Mutating a minibinder against a Streptomyces esterase

The target was an esterase from Streptomyces, possibly just one domain of the enzyme. Its binding site comprised the N-terminal strand and the largely hydrophobic surfaces on either side. All structures and binding effects described here came from computation, not measurement.

Target sequence: MAMVYRHADTSIGFYSSFTNASGEFGEFTAGYKVPAGSWDWSSMKLVAGDFNGDRRMDMGMMYRFGDGSIKMYTGLADASGHVQPFTSSYTVPASAGWDWNAIQLP

Starting binder, 74 residues: SLNMILVLYRNKKGDTLRAEVIEDNGKLYADVRVTYAKTGEIEEYRFLLEGPDDQKLVDKQFFDIVKRIIKELN

This is the structural model for those sequences.
Amino acid sequence: MAMVYRHADTSIGFYSSFTNASGEFGEFTAGYKVPAGSWDWSSMKLVAGDFNGDRRMDMGMMYRFGDGSIKMYTGLADASGHVQPFTSSYTVPASAGWDWNAIQLP
Amino acid sequence: SLNMILVLYRNKKGDTLRAEVIEDNGKLYADVRVTYAKTGEIEEYRFLLEGPDDQKLVDKQFFDIVKRIIKELN
Repeated sequence: MAMVYRHADTSIGFYSSFTNASGEFGEFTAGYKVPAGSWDWSSMKLVAGDFNGDRRMDMGMMYRFGDGSIKMYTGLADASGHVQPFTSSYTVPASAGWDWNAIQLP
Repeated sequence: SLNMILVLYRNKKGDTLRAEVIEDNGKLYADVRVTYAKTGEIEEYRFLLEGPDDQKLVDKQFFDIVKRIIKELN
């Protein structure tokens, strides 16, 4: 189970909890952290998937910038199952006219 | 404002859960989407969260809902 949590100071943490043999989730452990003021929660859309074929649960992210452009990012899970820092792969220019409010990620 | 939460989960069968805290007209909800890998079926739920000014209570209710649904998937 992966959790993305925006704290009261606006910092964002990526956390994971794993099941034991009985299927019970353990305590959340912190992975990647974003400092306060760096990312805007309303400009983020996230999805889980296996983006590099390693059968781990990775994260894809769309981020909307102030100029209306959208960048697509991938945060790969390491061997411990924690999401690593995101890297960009593609930019949708503002001129493409995508409607952010209509975008739904699975 | 309150802390924001998104949870993503996938089981060994490939079923997925997406859950997040949503504010609508001054009320808080747990919005949950479940996909079933075998059938491609999608189920969506919205649960009212009580005590919107109490972050600990909101968080507890949210995770209690998420854990219950994950248990039902497995």

Below, target residues are always labelled as such, and all others belong to the binder. At the start, the binder's first strand paired with the target's, with M4, L6 and L8 forming backbone hydrogen bonds to target R6, V4 and A2, while a binder helix lay alongside. Each trial mutated the current lead, meaning the best design so far.

Trial 1 changed R to Y at position 10, on the first strand, and K to Y at position 67, on the helix. R10 had grazed target M57, and K67 had no steady contact. Together, the mutations improved predicted binding, and this design became the current lead. Y10 rested against target M57, and Y67 against target M1 and F25. Aromatic rings probably suited these nonpolar patches better than flexible, charged side chains.

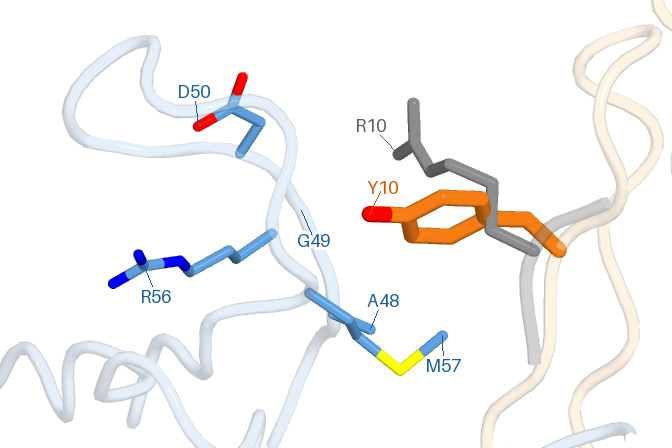
R to Y at position 10, with the old side chain gray, the new one orange, and target residues including A48 and M57 blue. In every panel, a dashed line is a polar contact in that particular model; some don't hold up in repeat predictions, and the text doesn't count them.

Trial 2 changed I to L at position 5 and L to G at position 6. These first-strand residues had touched target M3 and Y5, and target W41 and L46, respectively. The result was a much looser predicted binder and was discarded. G6 kept the backbone bond but lost the side-chain contacts, and L5 lost target M3, suggesting that strand pairing needed hydrophobic support.

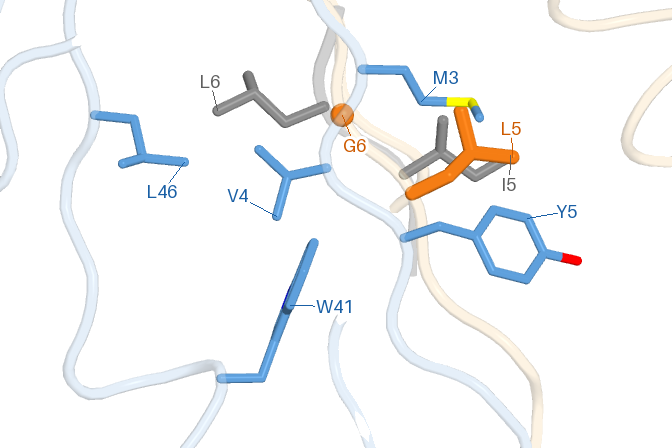
I to L at position 5 and L to G at position 6, with target M3, Y5, W41 and L46.

Trial 3 changed Q to F at position 55 and D to E at position 59, both on the helix. Q55 had brushed target Y5, and D59 had hydrogen-bonded to it. With these mutations, the target was expected to be held more tightly, and both were kept. F55 leaned on target Y5 while E59 preserved the hydrogen bond, plausibly enclosing that ring more fully.

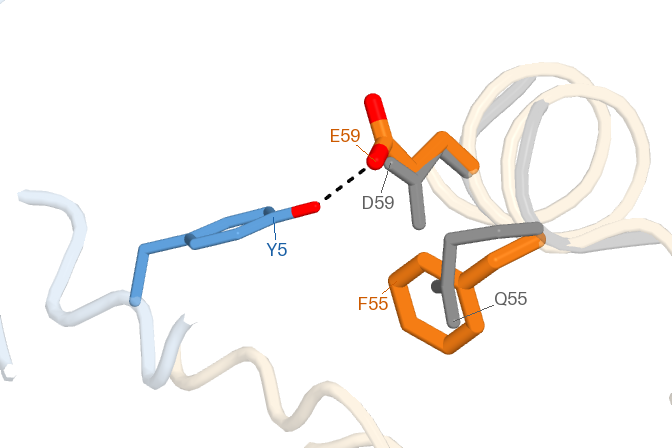
Q to F at position 55 and D to E at position 59, with target Y5.

Trial 4 changed N to W at position 3, in the N-terminal loop, and Y to I at position 67. N3 had hydrogen-bonded to target Y5, and Y67 had covered target M1 and F25. The pair pushed predicted binding sharply downward and was dropped. I67 kept both contacts, but neither W3 nor E59 bonded to target Y5, so the bulky indole may have disrupted that polar arrangement.

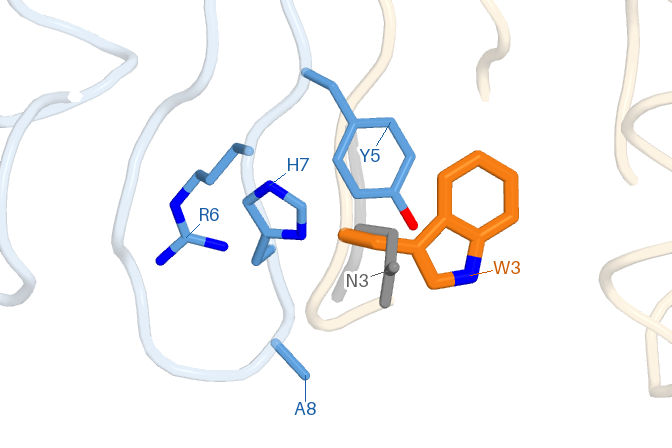
N to W at position 3, with target Y5, R6, H7 and A8.

Trial 5 changed L to F at position 6 and V to E at helix position 66. L6 had nestled against target W41 and L46, while V66 had skimmed target M1. Modeling suggested a large loss of affinity, and the current lead stayed. No reliable binding arrangement emerged, leaving no contacts to explain the loss.

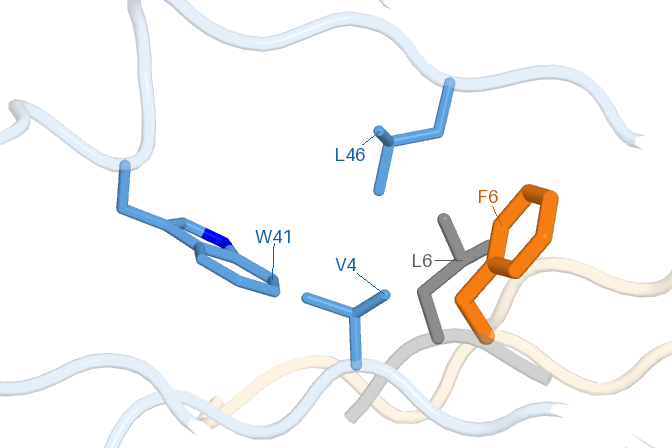
L to F at position 6, with target V4, W41 and L46.

Trial 6 changed Y to V at position 10 and F to W at helix position 63. Y10 had contacted target A48 and M57, and F63 target M3 and F28. Once introduced, the mutations impaired predicted binding and were not kept. V10 hardly reached target M57, and although W63 added target M1, Y67 lost target F25. Either lost coverage or crowding along the helix could have been responsible.

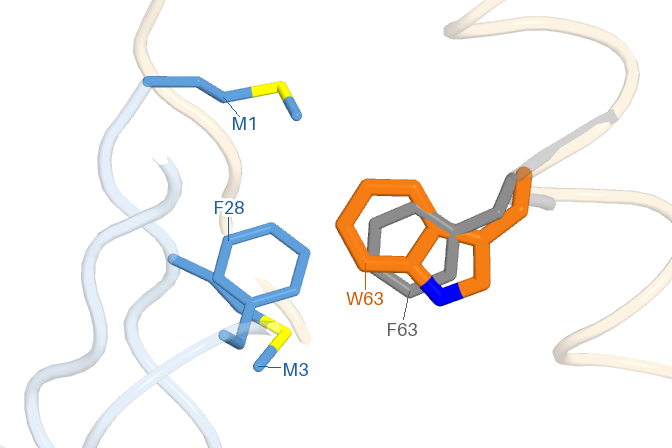
F to W at position 63, with target M1, M3 and F28.

Trial 7 changed N to G at position 3 and M to N at position 4. N3 had bonded to target Y5, and M4 had lain against target R6 and W41. This binder was computed to be far looser than the current lead and was set aside. G3 made a backbone hydrogen bond to target W41, but N4 kept only its strand pairing, and positions 3 and 55 lost target Y5. The new bond apparently could not compensate.

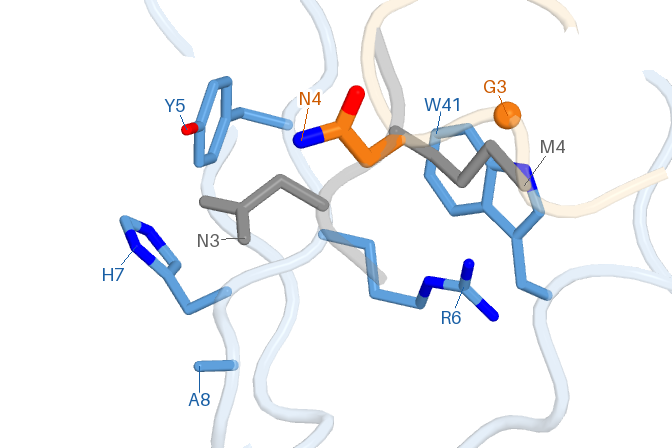
N to G at position 3 and M to N at position 4, with target Y5, R6 and W41.

Trial 8 changed R to V at position 33, on the third strand, and E to V at position 59. R33 had grazed target Q104 and L105, and E59 had bonded to target Y5. The target was predicted to be held much more weakly, so neither mutation was adopted. Neither valine made steady contact. Losing the hydrogen bond seemed the likelier cause, though it was not tested separately.

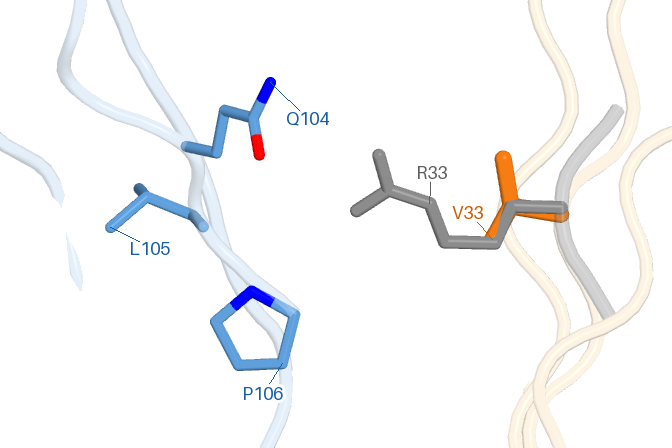
R to V at position 33, with target Q104, L105 and P106.

Trial 9 changed M to S at position 4 and L to A at position 8. M4 had touched target R6 and W41, and L8 target V47, A48 and M59. These mutations drove computed binding steeply down and were rejected. S4 kept its contacts and added a hydrogen bond to target W41, but A8 lost target V47 and M59, and N3 lost its bond to target Y5. The smaller side chains probably buried less hydrophobic surface.

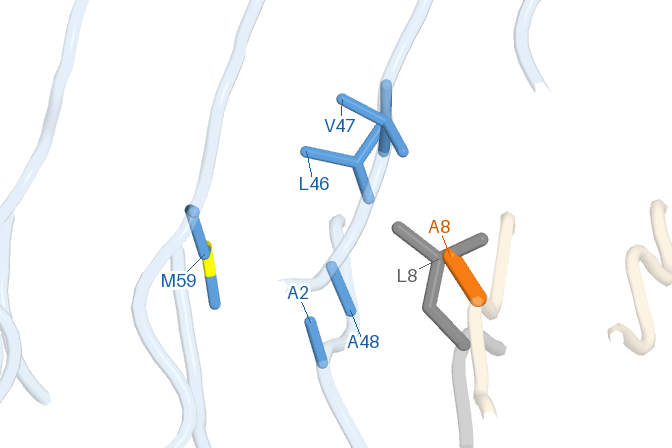
L to A at position 8, with target A2, V47, A48 and M59.

Trial 10 changed V to F at first-strand position 7 and F to L at position 63. V7 had met target M1 and M3, and F63 target M3 and F28. Modeling indicated that the binder lost much affinity, and the current lead stood. F7 reached target F28, but L63 only brushed target M3, and Y67 and I70 both lost target F25. A ring on the strand may have wedged the helix away.

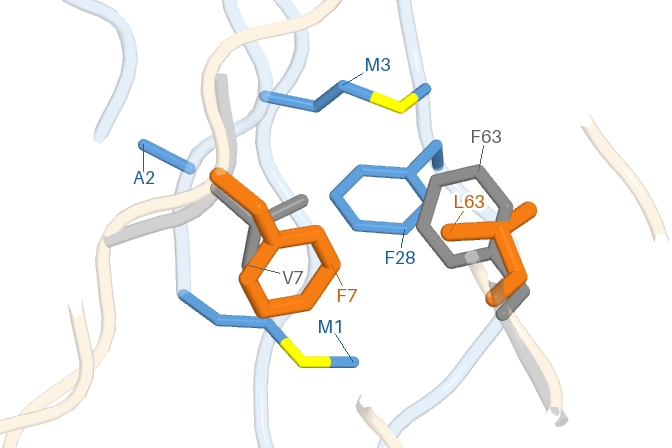
V to F at position 7 and F to L at position 63, with target M1, M3 and F28.

Trial 11 changed L to Y at loop position 2 and Y to K at position 67. The L2 backbone had bonded to target R6, and Y67 had covered target M1 and F25. In this binder, the pair greatly impaired predicted binding and was discarded. Y2 lacked that bond, and K67 scarcely met target F25. Both losses may have contributed.

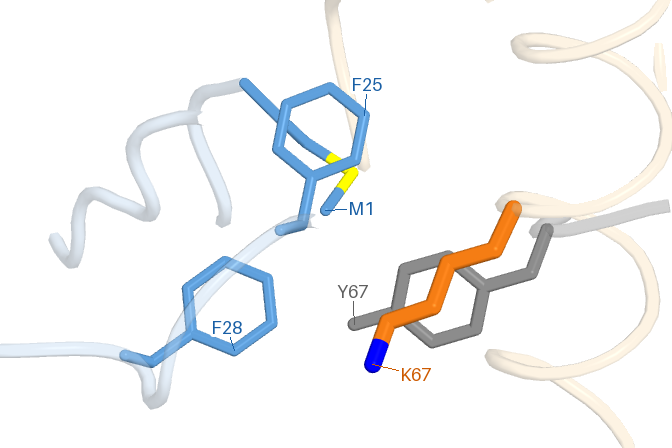
Y to K at position 67, with target M1, F25 and F28.

Trial 12 changed N to F at position 3 and M to L at position 4. N3 had bonded to target Y5, beside M4 on target R6 and W41. The outcome was a far looser predicted binder, which was not retained. L4 preserved methionine's contacts, whereas F3 touched target Y5 without a hydrogen bond, hinting that position 3 needed a small polar group.

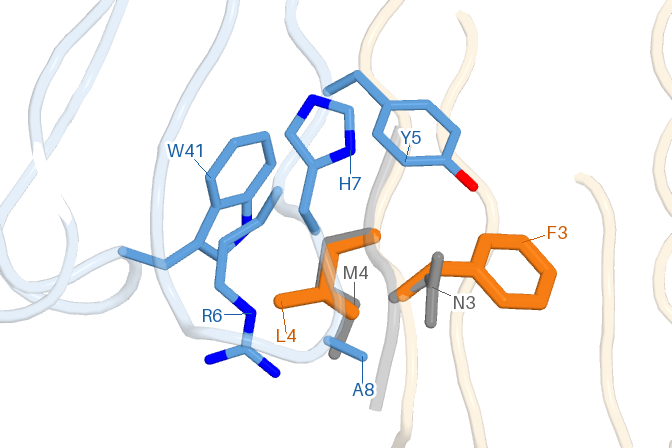
N to F at position 3 and M to L at position 4, with target Y5, R6 and W41.

Trial 13 changed L to F at position 6 and V to N at position 66. L6 had sat against target W41 and L46, and V66 had grazed target M1. The expected hold on the target was much weaker, so the current lead remained. The binder docked differently, with F6 on target M3 and N66 making no steady contact. Taken with trial 5, this suggested that phenylalanine fitted poorly, although position 66 changed both times.

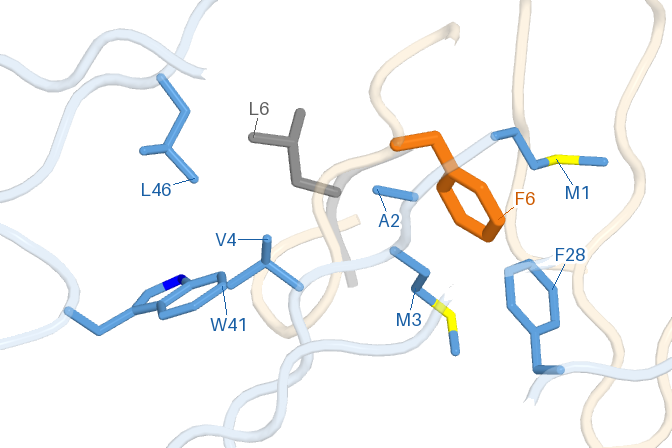
L to F at position 6, with target M3, V4, W41 and L46.

Trial 14 changed N to W at position 3 and I to Y at position 5. Both original residues had contacted target Y5, and I5 also target M3. The mutations sent predicted binding far downward and were dropped. The binder could not be placed with confidence, so crowding by the larger rings was only a guess.

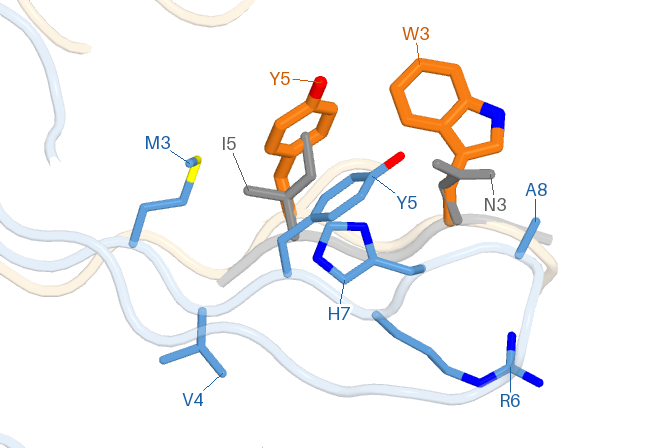
N to W at position 3 and I to Y at position 5, with target M3 through A8.

Trial 15 changed F to R at position 63 and Y to N at position 67. Between them, these rings had covered target M1, M3, F25 and F28. Modeling suggested that the binder lost affinity, and neither mutation was kept. R63 lay along target F25, G26 and E27, N67 bonded to the target F25 backbone, and E59 left target Y5 for target M3 and F28. These new contacts perhaps partly offset the lost aromatic ones.

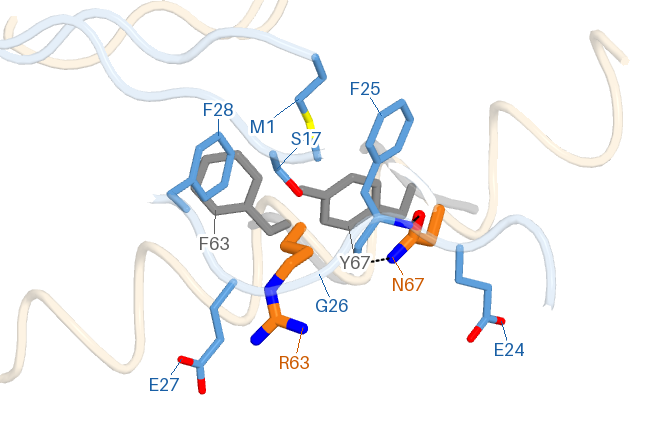
F to R at position 63 and Y to N at position 67, with target E24 through F28 and the old binder overlaid on the new pose.

Trial 16 changed K to R at position 13, in a loop, and E to L at position 23, on the second strand. Neither residue had steadily touched the target. Introduced together, the mutations improved predicted binding and entered the current lead. R13 and L23 made no steady contact either. S1 gained a backbone hydrogen bond with target A8, but the contacts offered no direct explanation.

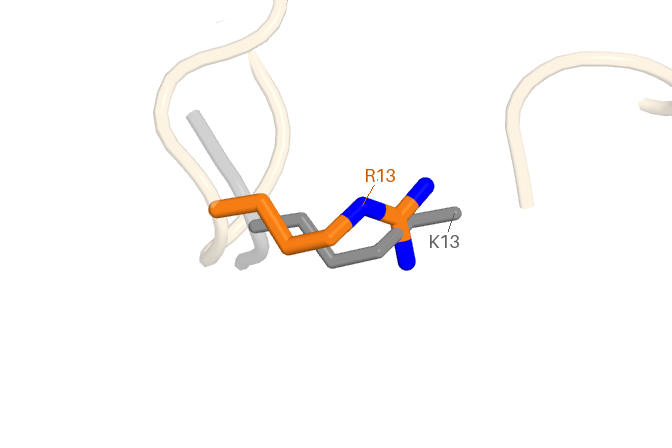
K to R at position 13, with no target residue near enough to draw.

Trial 17 changed Y to R at position 10 and Y to K at position 67, restoring the starting residues. Y10 had spanned target A48, G49 and M57, and Y67 target M1 and F25. The resulting binder was predicted to be much looser, so the tyrosines stayed. R10 only skimmed its patch and K67 had no steady partner, supporting the interpretation of trial 1.

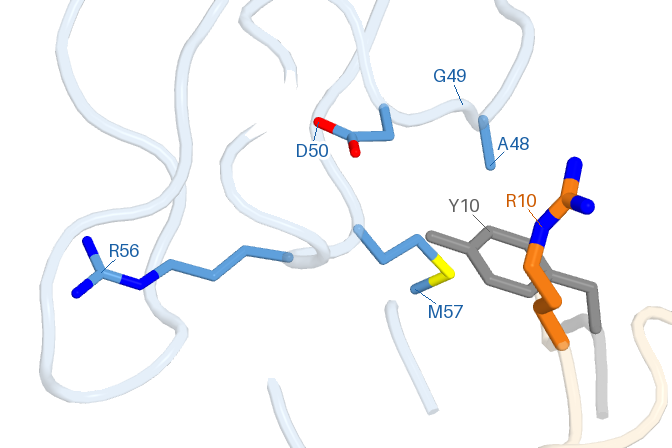
Y to R at position 10, with target A48, G49 and M57.

Trial 18 changed F to Q at position 55 and Y to K at position 67. F55 had leaned on target Y5, and Y67 on target M1 and F25. With these reversions, the target was expected to be held far more weakly, and both were rejected. Q55 hardly reached target Y5 and K67 lost steady contact, again pointing to the value of aromatic coverage.

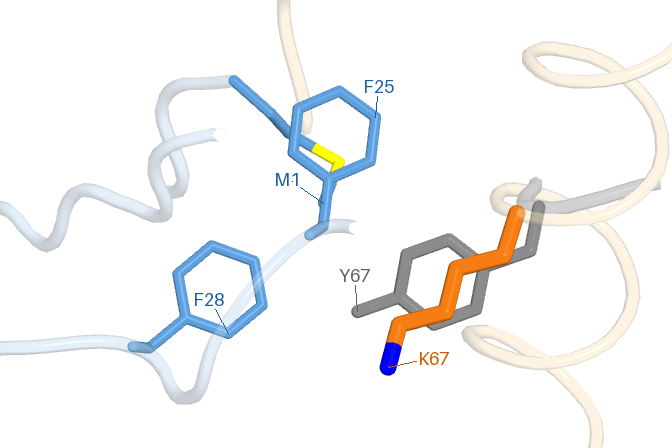
Y to K at position 67, with target M1, F25 and F28.

Trial 19 changed Y to I at position 10 and R to Y at position 18, on the second strand. Y10 had covered target A48, G49 and M57, and R18 had hydrogen-bonded to the backbone of target L46, L105 and P106. The pair pushed computed binding strongly downward and was discarded. I10 lost target G49, Y18 merely brushed target L46, and L8 lost target L46 and V47. Tyrosine probably could not replace arginine's spread of hydrogen-bond donors.

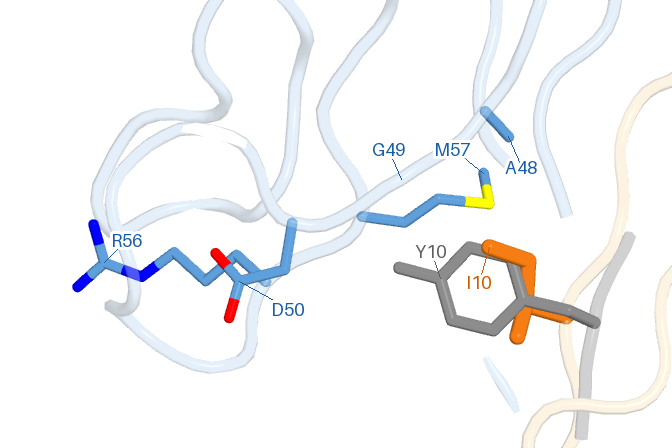
Y to I at position 10, with target A48, G49 and M57.

The best design overall came from trial 16 and was predicted to bind far better than the start. It carried Y10 and Y67 from trial 1, F55 and E59 from trial 3, and R13 and L23 from trial 16.

Final binder: SLNMILVLYYNKRGDTLRAEVILDNGKLYADVRVTYAKTGEIEEYRFLLEGPDDFKLVEKQFFDIVYRIIKELN

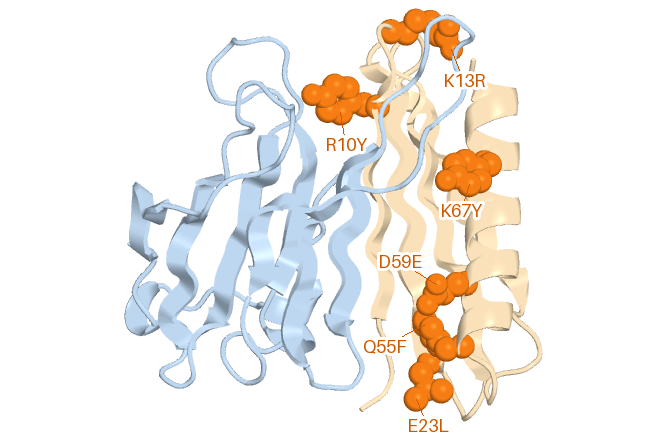
The final complex, with the target pale blue, the binder pale orange and the mutated side chains as orange spheres.

For this target, the predictions favored a paired strand bearing well-fitted hydrophobic side chains: M4 and L6 against target W41, I5 and V7 against target M3, and L8 against target V47, A48 and M59. Around it, they favored aromatic rings, with Y10 on target M57, F55 on target Y5, F63 on target M3 and F28, and Y67 on target M1 and F25. They also favored polar groups where partners were available, namely N3 and E59 at target Y5, and R18 at the target backbone. Because mutations came in pairs, these individual roles remained inferences. The changes to avoid, by these predictions, were shrinking the strand's side chains, putting rings at positions 3, 5, 6 or 7, removing those hydrogen bonds, and trading the surrounding aromatics for smaller or charged residues.